The most distinctive residue at this site is an arginine, set in a surface made mostly of lysines and greasy side chains. It belongs to a restriction endonuclease fold toxin-2 domain-containing protein from Streptomyces, and the binder is a 68-residue minibinder built from helices. Every structure and outcome below was computed, not measured; no experiment has checked any of these effects.

Target sequence: MSDLLDAKFIGNPDRSPFISGSKIPDFIRSKITAKLDDEFGRYAAVINDPSNPLTGLRVITNHSGAVPYFQGLMQQHGIPGSVVVR

Starting binder sequence: QSEKERLKKLEELFEEIFAEGTIEQKKEGIKFFKQEVSDMSEEEARDFLEKVAKAVEALLEEIKEALQ

Structure prediction before any mutation:
């Protein structure tokens, strides 16, 4: 029984799609966040399948400004787990 | 390694924008890509910037056709 790990490194917080109020153009933010929404939908399907030996998702990021985004995404998809800053 | 992963994601975004985007979105995309690579090593960013330069040429042709 273990967590699925996902490293989400923030290269430039000033233009990150995962940080509210950043300077990324809106359509680019939307394209990237749509891909993340699809990805987390797949995480939910895998983690919540009782045949899989998974307890949840652990998102590892290097920037605390992205934590609300990933927490919200996990909540929207019903994914157990946590977001960790390292 | 981190720069290589960033470049791979930038290239994927580039392909989507230039396959599907409006002329204005392509213009904004070019500006975004130039900003994103500005802190990368010249060697690693070279191939991507050449791709962007070719895309600018194609965009200019697209603008020319739109004005006809």
């Amino acid at each position: 029984m273990s967590d699925l790990l996902d490293a989400k490194f923030i290269g430039n917080p000033d233009r990150s799609p995962f940080i509210s109020g950043s300077k990324i153009p809106d359509f680019i933010r939307s394209k990237i966040t749509a891909k993340l929404d699809d990805e987390f939908g797949r995480y939910a399907a895998v983690i919540n399948d009782p045949s899989n030996p998974l307890t949840g998702l652990r998102v590892i990021t290097n920037h605390s400004g992205a934590v609300p985004y990933f927490q919200g995404l996990m909540q929207q998809h019903g994914i157990p787990g946590s977001v960790v800053v390292r | 390694q981190s720069e290589k992963e960033r470049l791979k994601k930038l290239e994927e975004l580039f392909e989507e924008i230039f396959a599907e985007g409006t002329i204005e979105q392509k213009k904004e995309g070019i500006k975004f890509f130039k900003q994103e690579v500005s802190d990368m090593s010249e060697e690693e960013a070279r191939d991507f910037l050449e791709k962007v330069a070719k895309a600018v040429e194609a965009l200019l042709e697209e603008i020319k056709e739109a004005l006809q």

The arginine is R15 of the target. In the starting design, binder helix 2 addressed it with E36, by a salt bridge, and with Q35, by packing and a backbone hydrogen bond. F32, on the same helix, packed on target R15, I24 and I28. Binder helix 1 lay along a neighboring target helix: I17 packed on F27, I28 and K31, L13 packed on I28 and K31, and the acids E16 and E20 paired with K35 and K31. Binder Q25 and E28 both rested on target F27. This design was the first reference.

## R6Q/L13M/E28Q/E36I

The first candidate changed four binder residues. L13 packed on target I28 and K31, E28 packed on target F27, and E36 held a salt bridge with target R15. R6 had no steady contact.

Predicted binding was greatly reduced, and the reference stayed in place. The model could not place this candidate with confidence, so its new contacts can't be read. One likely factor is that isoleucine at 36 removed a negative charge facing R15 and nothing replaced it, but the four changes were not separated.

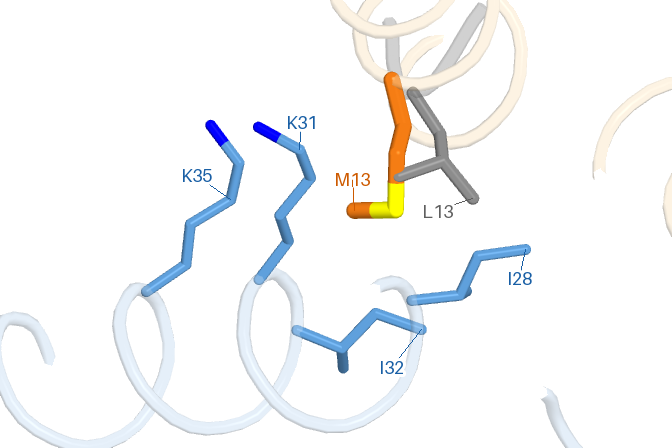
Close-up of L13M, with the old side chain in gray, the new one in orange and target residues I28, K31, I32 and K35 in blue. The close-ups each come from a single predicted structure, whose polar contacts are dashed; a bond that most other predictions lack is treated as absent in the text.

## I17V/Q25M/E28D/Q35Y

This candidate again started from the original design. I17 packed on target F27, I28 and K31; Q25 and E28 both touched target F27; Q35 packed on target R15 and gave it a backbone hydrogen bond.

The combination was predicted to be highly damaging, so the reference did not move. No trustworthy placement emerged. Valine is smaller than isoleucine and probably covered less of the greasy surface at 17, though any of the other three changes may have contributed.

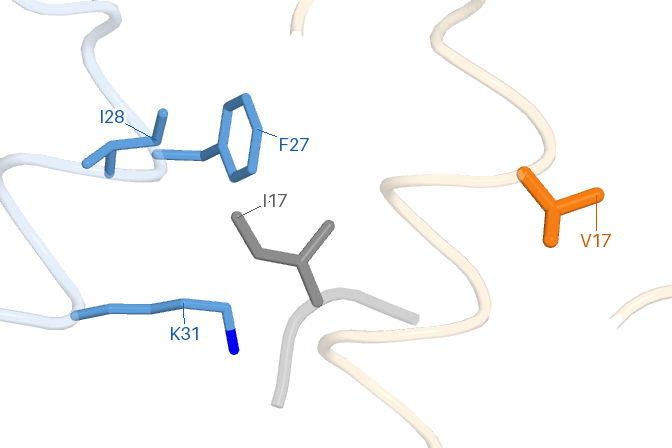
Close-up of I17V laid onto the reference's pose, with target residues F27, I28 and K31.

## I17L/F32E

Two greasy contact residues were changed together. I17 touched target F27, I28 and K31, and F32 packed on target R15, I24 and I28.

By the model, this candidate was far less likely to bind, and the reference was kept. Its pose was too uncertain to interpret. The likelier problem is glutamate at 32, which put a charge against two isoleucines; being near R15 apparently did not make up for it.

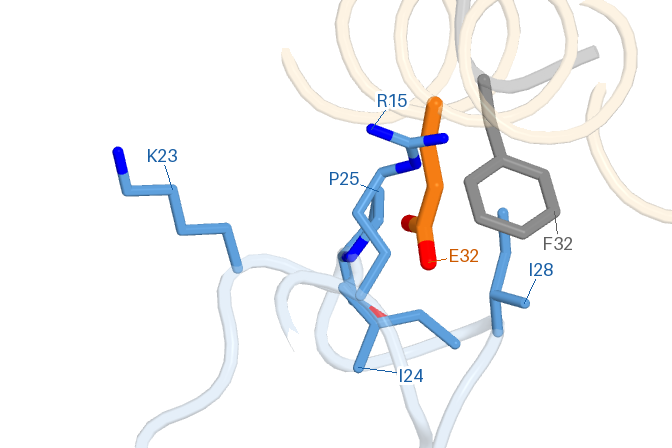
Close-up of F32E laid onto the reference's pose, with target residues R15, K23, I24, P25 and I28.

## F32W/D39E

Here F32, with its contacts to target R15, I24 and I28, became a larger aromatic. D39, which had no steady contact, became a longer acid.

Predicted binding was essentially unchanged, and the reference was retained. W32 packed on target I24, P25, I28 and I32 but no longer on R15, while E39 only grazed target G11, N12 and R15. Elsewhere, binder L13 lost its contact with target I28, and binder K9 sat close to target K8, a pairing of like charges. The gains and losses probably offset each other.

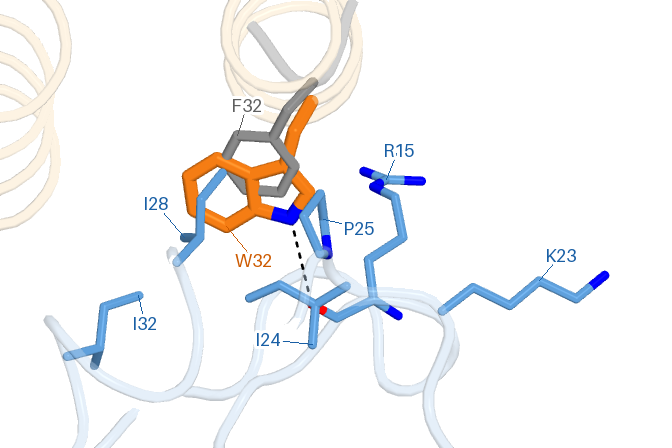
Close-up of F32W, with target residues R15, K23, I24, P25, I28 and I32.

## A19R/E28A

A19 had no steady contact with the target, while E28 packed on target F27.

The pair was predicted to be tolerated, with no real difference from the reference, which stayed. R19 found no steady partner, and A28 still packed on F27. The acid at 28 therefore appears dispensable, at least alongside A19R.

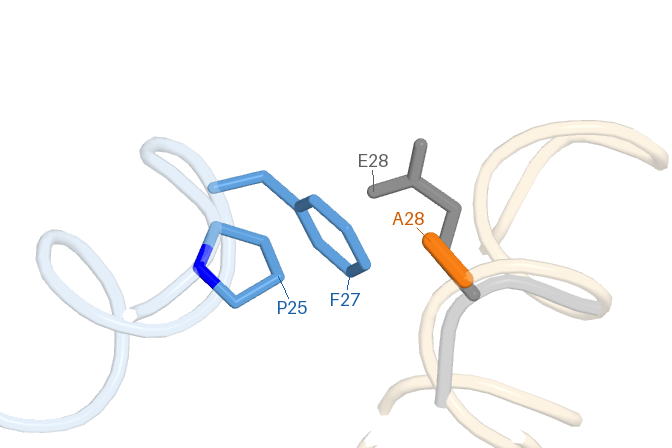
Close-up of E28A, with target residues P25 and F27.

## S2V/R6S/E16M/E28L

S2 lightly touched target F9, R6 had no steady contact, E16 formed a salt bridge with target K35, and E28 packed on target F27.

This set was predicted to be harmful, plainly though not drastically, and it was not carried forward. The placement was uncertain. Methionine at 16 has no charge to offer K35, which may explain part of the loss.

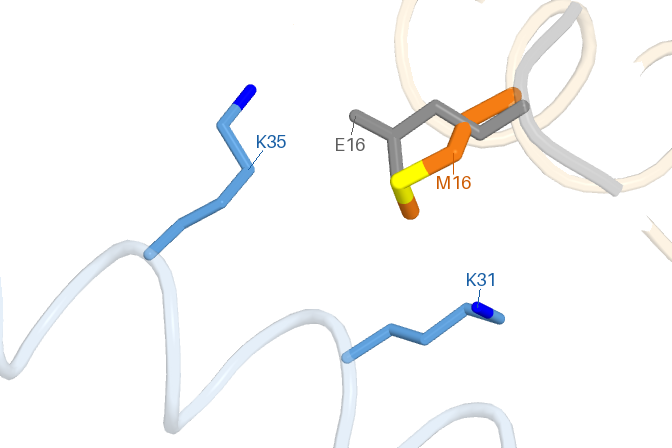
Close-up of E16M, with target residues K31 and K35.

## S2E/Q25L/E28F/F32Y

Besides S2, near target F9, this candidate changed Q25 and E28, both resting on target F27, and F32, which packed on target R15, I24 and I28.

Predicted binding was reduced by a wide margin, leaving the reference as it was. No dependable contacts could be assigned. Tyrosine is aromatic like phenylalanine, but its hydroxyl may have suited the isoleucines poorly; with four changes at once, that remains a guess.

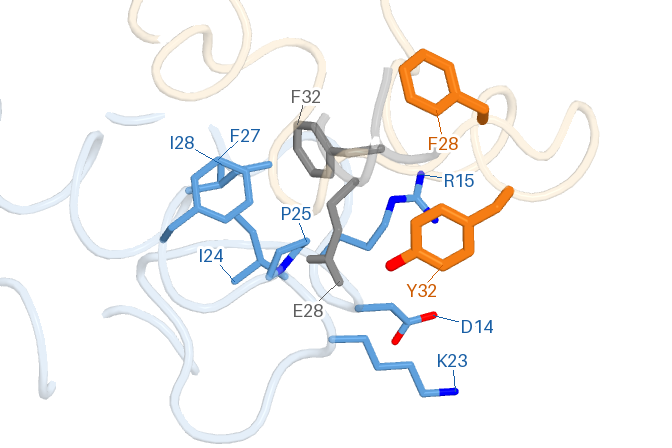
Close-up of F32Y and E28F laid onto the reference's pose, with target residues D14, R15, K23, I24, P25, F27 and I28.

## L13F/E16M/I17M/E28D

Three of these changes sat on binder helix 1. L13 packed on target I28 and K31, E16 paired with target K35, and I17 covered target F27, I28 and K31. The fourth, E28, touched target F27.

The model judged this candidate much less likely to bind, and the reference remained. Its interface could not be resolved. Losing the negative charge at 16 probably hurt beside a lysine, but the resized side chains at 13 and 17 could matter as much.

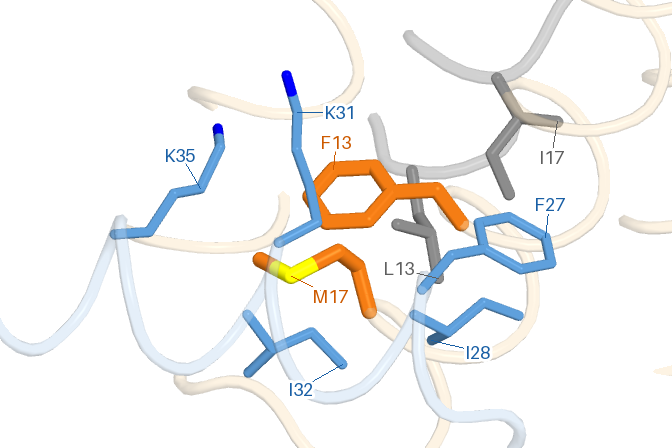
Close-up of L13F and I17M, with target residues F27, I28, K31, I32 and K35.

## S2I/F32Q

S2 made only light contact with target F9. F32 was the aromatic packed on target R15, I24 and I28.

The pair was predicted to be severely damaging, and the design went no further. The model offered no reliable pose. Glutamine is polar and not aromatic, so it was probably a poor substitute against the isoleucines; the part played by S2I is unknown.

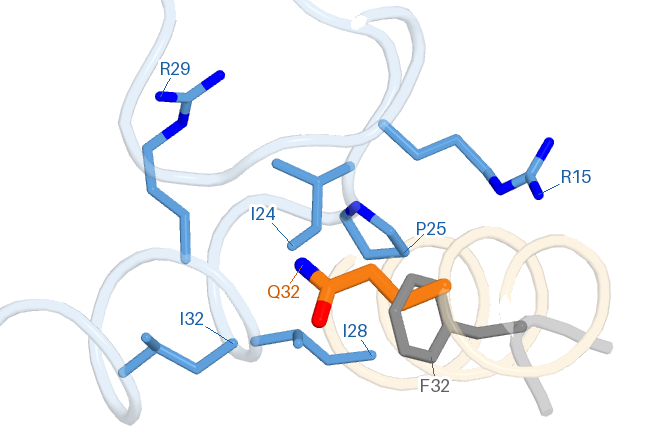
Close-up of F32Q laid onto the reference's pose, with target residues R15, I24, P25, I28, R29 and I32.

## E20P/E28D

E20 held a salt bridge with target K31 from within binder helix 1, and E28 packed on target F27.

A large drop in predicted binding followed, and the reference held. The candidate's contacts were left undefined. Proline disrupts helices and carries no charge for K31, so E20P is the likelier culprit.

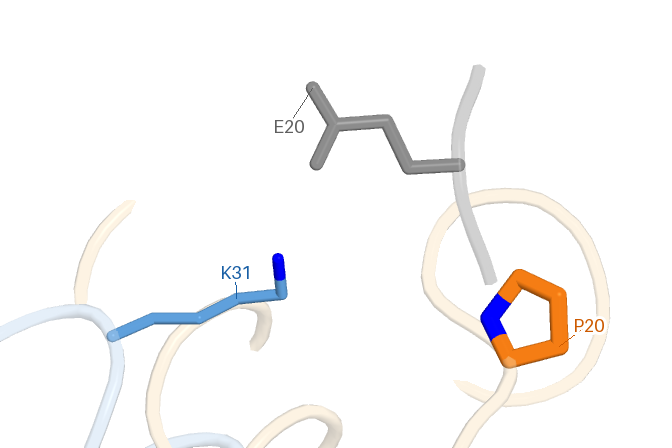
Close-up of E20P laid onto the reference's pose, with target residue K31.

## Q25F/E28K

Both changed residues, Q25 and E28, packed on target F27.

This candidate was predicted to be far worse than the reference, which was kept. An aromatic facing F27 might seem attractive, yet no confident arrangement was found. The known contacts do not explain the size of the loss, or show which change caused it.

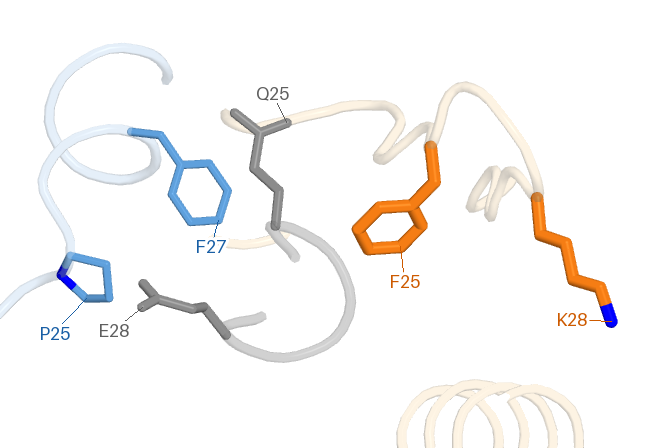
Close-up of E28K and Q25F laid onto the reference's pose, with target residues P25 and F27.

## E20D/Q25Y/F32L/E36L

E20 paired with target K31, Q25 touched target F27, F32 packed on target R15, I24 and I28, and E36 formed a salt bridge with target R15.

Together the changes were predicted to be strongly harmful, and the reference was not replaced. The new contacts were not defined. Leucine is greasy but not aromatic at 32, and at 36 it removed the charge facing R15; either may have contributed.

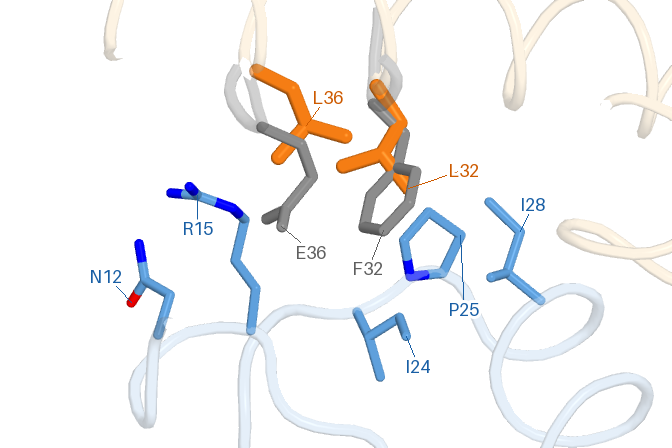
Close-up of F32L and E36L laid onto the reference's pose, with target residues N12, R15, I24, P25 and I28.

## Q25L/E28Y

The two residues resting on target F27, Q25 and E28, were changed again, this time to a greasy side chain and an aromatic one.

Predicted binding fell sharply, and the reference stood. As the pose was unreliable, the contacts give no clear reason. Extra greasiness near F27 was evidently not enough.

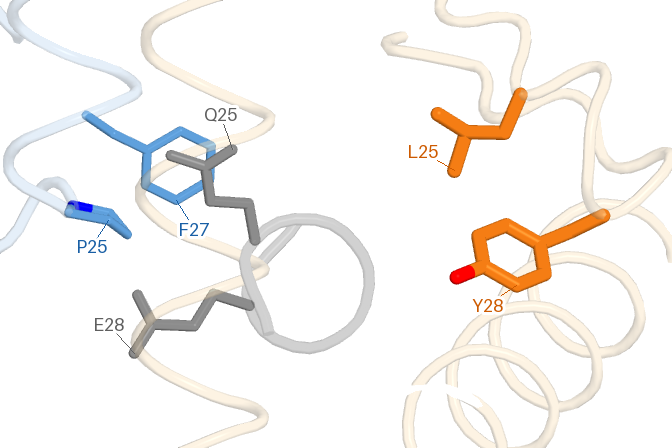
Close-up of E28Y and Q25L laid onto the reference's pose, with target residues P25 and F27.

## F32W/Q35G/E36K/D39E

F32W and D39E returned, now joined by two changes at residues facing target R15: Q35, which packed on it and gave a backbone hydrogen bond, and E36, which held the salt bridge. F32 packed on target R15, I24 and I28, and D39 had no steady contact.

Predicted binding was greatly improved, and this candidate became the new reference. E39 now formed the salt bridge with R15, packed on target G11, N12 and R15, and hydrogen-bonded to the backbone of N12. W32 packed on target R15, I24, P25, I28 and I32, with a hydrogen bond to the backbone of R15. G35 kept its backbone hydrogen bond, and K36 packed on R15. Binder R6 gained target F9, E28 moved from F27 to P25, and L13 lost I28.

F32W/D39E alone had changed little, so the gain seems to depend on Q35G, E36K or both. Perhaps removing the acid at 36 left R15 free to pair with E39.

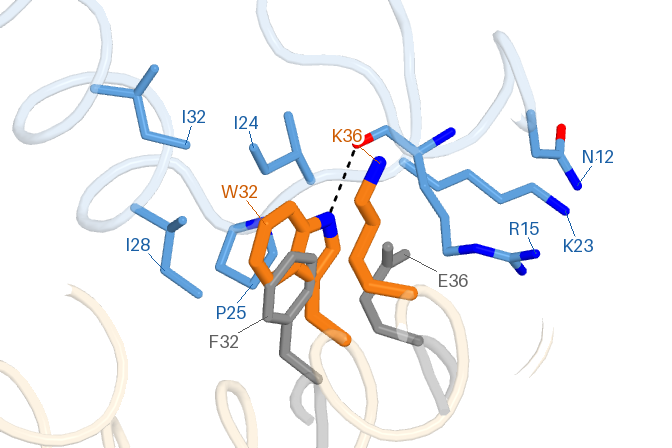
Close-up of F32W and E36K, with target residues N12, R15, K23, I24, P25, I28 and I32.

## I17L/E20R/K36L/E39R

From the new reference, this candidate changed I17, on target F27, I28 and K31; E20, paired with target K31; K36, packed on target R15; and E39, which bridged to R15 and also held G11 and N12.

The set was predicted to be severely harmful, so the reference was unchanged. Its pose could not be trusted. Arginines at 20 and 39 placed positive charge opposite K31 and R15, and repulsion is the likely reason.

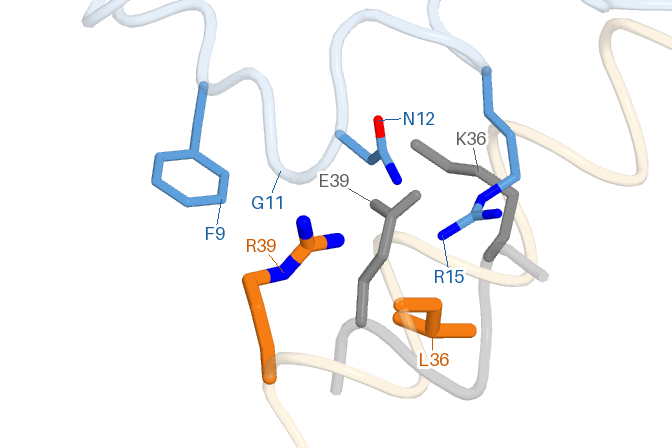
Close-up of E39R and K36L laid onto the reference's pose, with target residues F9, G11, N12 and R15.

## E16K/K36F

In the current reference, E16 formed salt bridges with both target K31 and K35, and K36 packed on target R15.

The model made this candidate far less likely to bind, and it was dropped. The new contacts stayed unclear. Lysine at 16 would have faced two lysines, so charge repulsion probably weighed heavily; the effect of K36F cannot be separated.

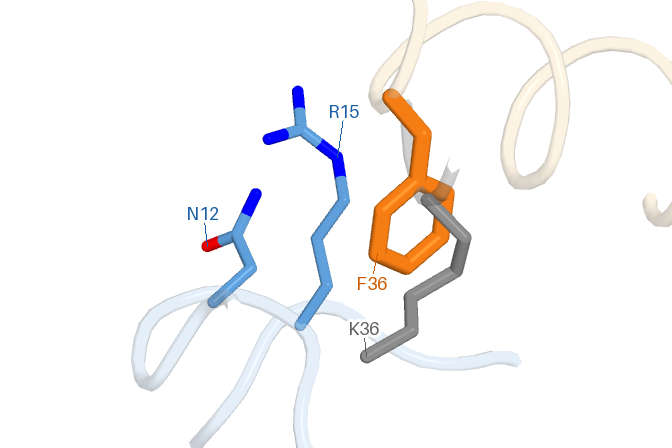
Close-up of K36F, with target residues N12 and R15.

## K36Q/E39Q

K36 packed on target R15. E39 packed on target G11, N12 and R15, hydrogen-bonded to the backbone of N12 and formed the salt bridge with R15.

Despite two modest-looking changes, predicted binding was much reduced, and the reference was kept. Q39 still packed on G11 and N12 and kept the hydrogen bond to N12's backbone, but the salt bridge was gone. Q36 hardly met R15, and G35 lost its backbone hydrogen bond. Glutamine carries no charge, which probably cost most at 39.

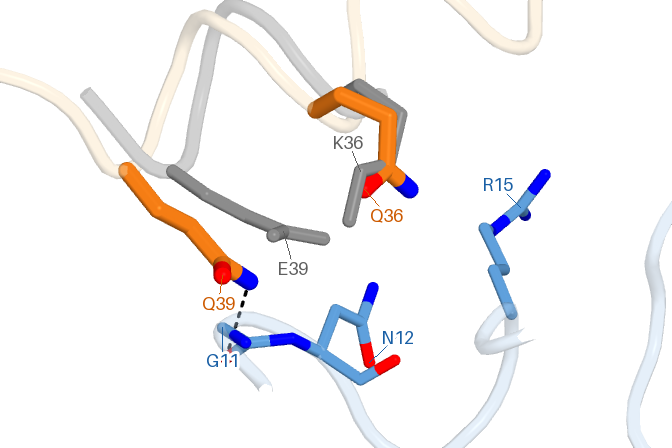
Close-up of E39Q and K36Q, with target residues G11, N12 and R15.

## A53R/V56A

Both changes were on binder helix 3, where neither A53 nor V56 had a steady contact with the target.

The pair was predicted to be advantageous, by a plain margin, and became the new reference. R53 and A56 made no steady contact either, so the interface does not explain the gain.

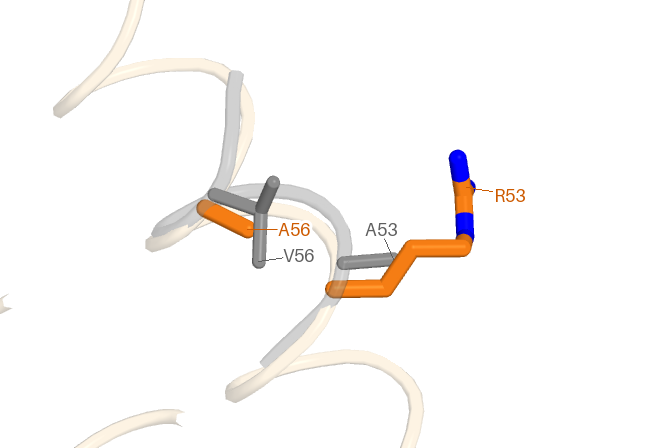
Close-up of A53R and V56A, with no target residue close enough to be drawn.

## E28K/E39A

E28 packed on target P25. E39 held target R15 by a salt bridge, packed on G11, N12 and R15, and hydrogen-bonded to the backbone of N12.

The combination was predicted to be highly damaging, and the reference was left standing. No confident contacts replaced the old ones. Alanine is short and uncharged, so it could not keep the salt bridge at 39; E28K may have added to the loss.

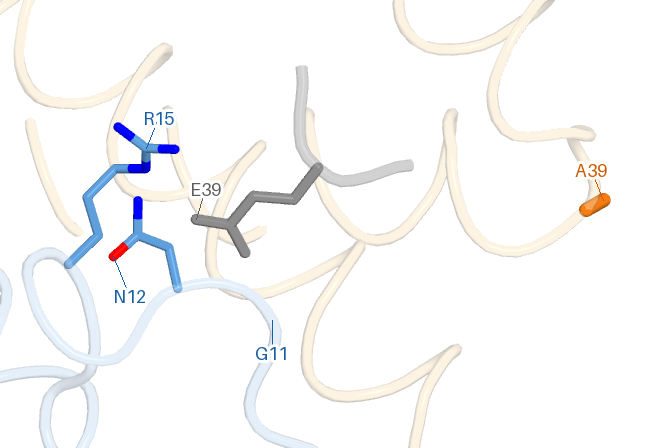
Close-up of E39A laid onto the reference's pose, with target residues G11, N12 and R15.

## The final design

The best candidate overall was the one completed by A53R/V56A. It differs from the start by F32W/Q35G/E36K/D39E/A53R/V56A, and its predicted binding is greatly improved over the starting design.

Final binder sequence: QSEKERLKKLEELFEEIFAEGTIEQKKEGIKWFKGKVSEMSEEEARDFLEKVRKAAEALLEEIKEALQ

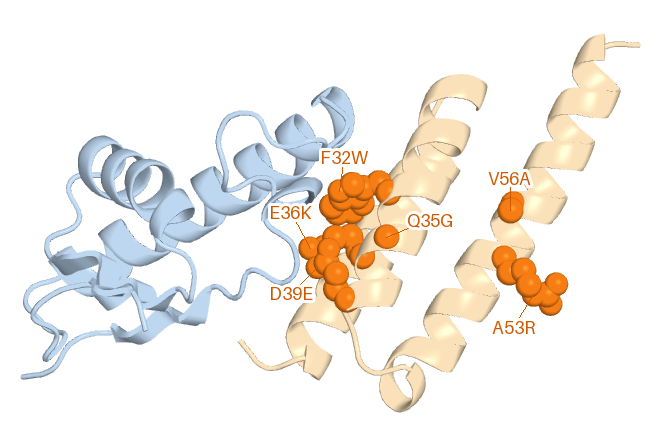
The whole final complex, with the target in pale blue, the binder in pale orange and the side chains that differ from the start as orange spheres.

## What this target wants from a binder

The predictions favor a negative charge for R15, best supplied from position 39 by glutamate, which also reaches G11 and N12. Arginine, glutamine and alanine there all came in losing combinations. With E39 in place, lysine at 36 and glycine at 35 belonged to the best arrangement, though neither was tested alone. Isoleucine, leucine, phenylalanine and glutamine at 36 all appeared in candidates that lost.

Position 32 calls for a large aromatic over I24, P25, I28 and I32. Tryptophan was the only replacement that held up, and it paid off only alongside the changes at 35 and 36. Glutamate, glutamine, leucine and tyrosine there all came with large predicted losses.

On helix 1, the predictions favor keeping acids at 16 and 20 for K31 and K35, and avoiding positive charge or proline there. Isoleucine at 17 and leucine at 13 are best left alone: no substitute tried at either place came through, though none was tested by itself. The same caution applies to glutamine at 25. Position 28 accepted alanine, but larger or positively charged side chains there appeared only in losing sets.

Finally, the helix 3 pair helped in the model without touching the target, so positions away from the interface also deserve attention, even when the reason is unclear.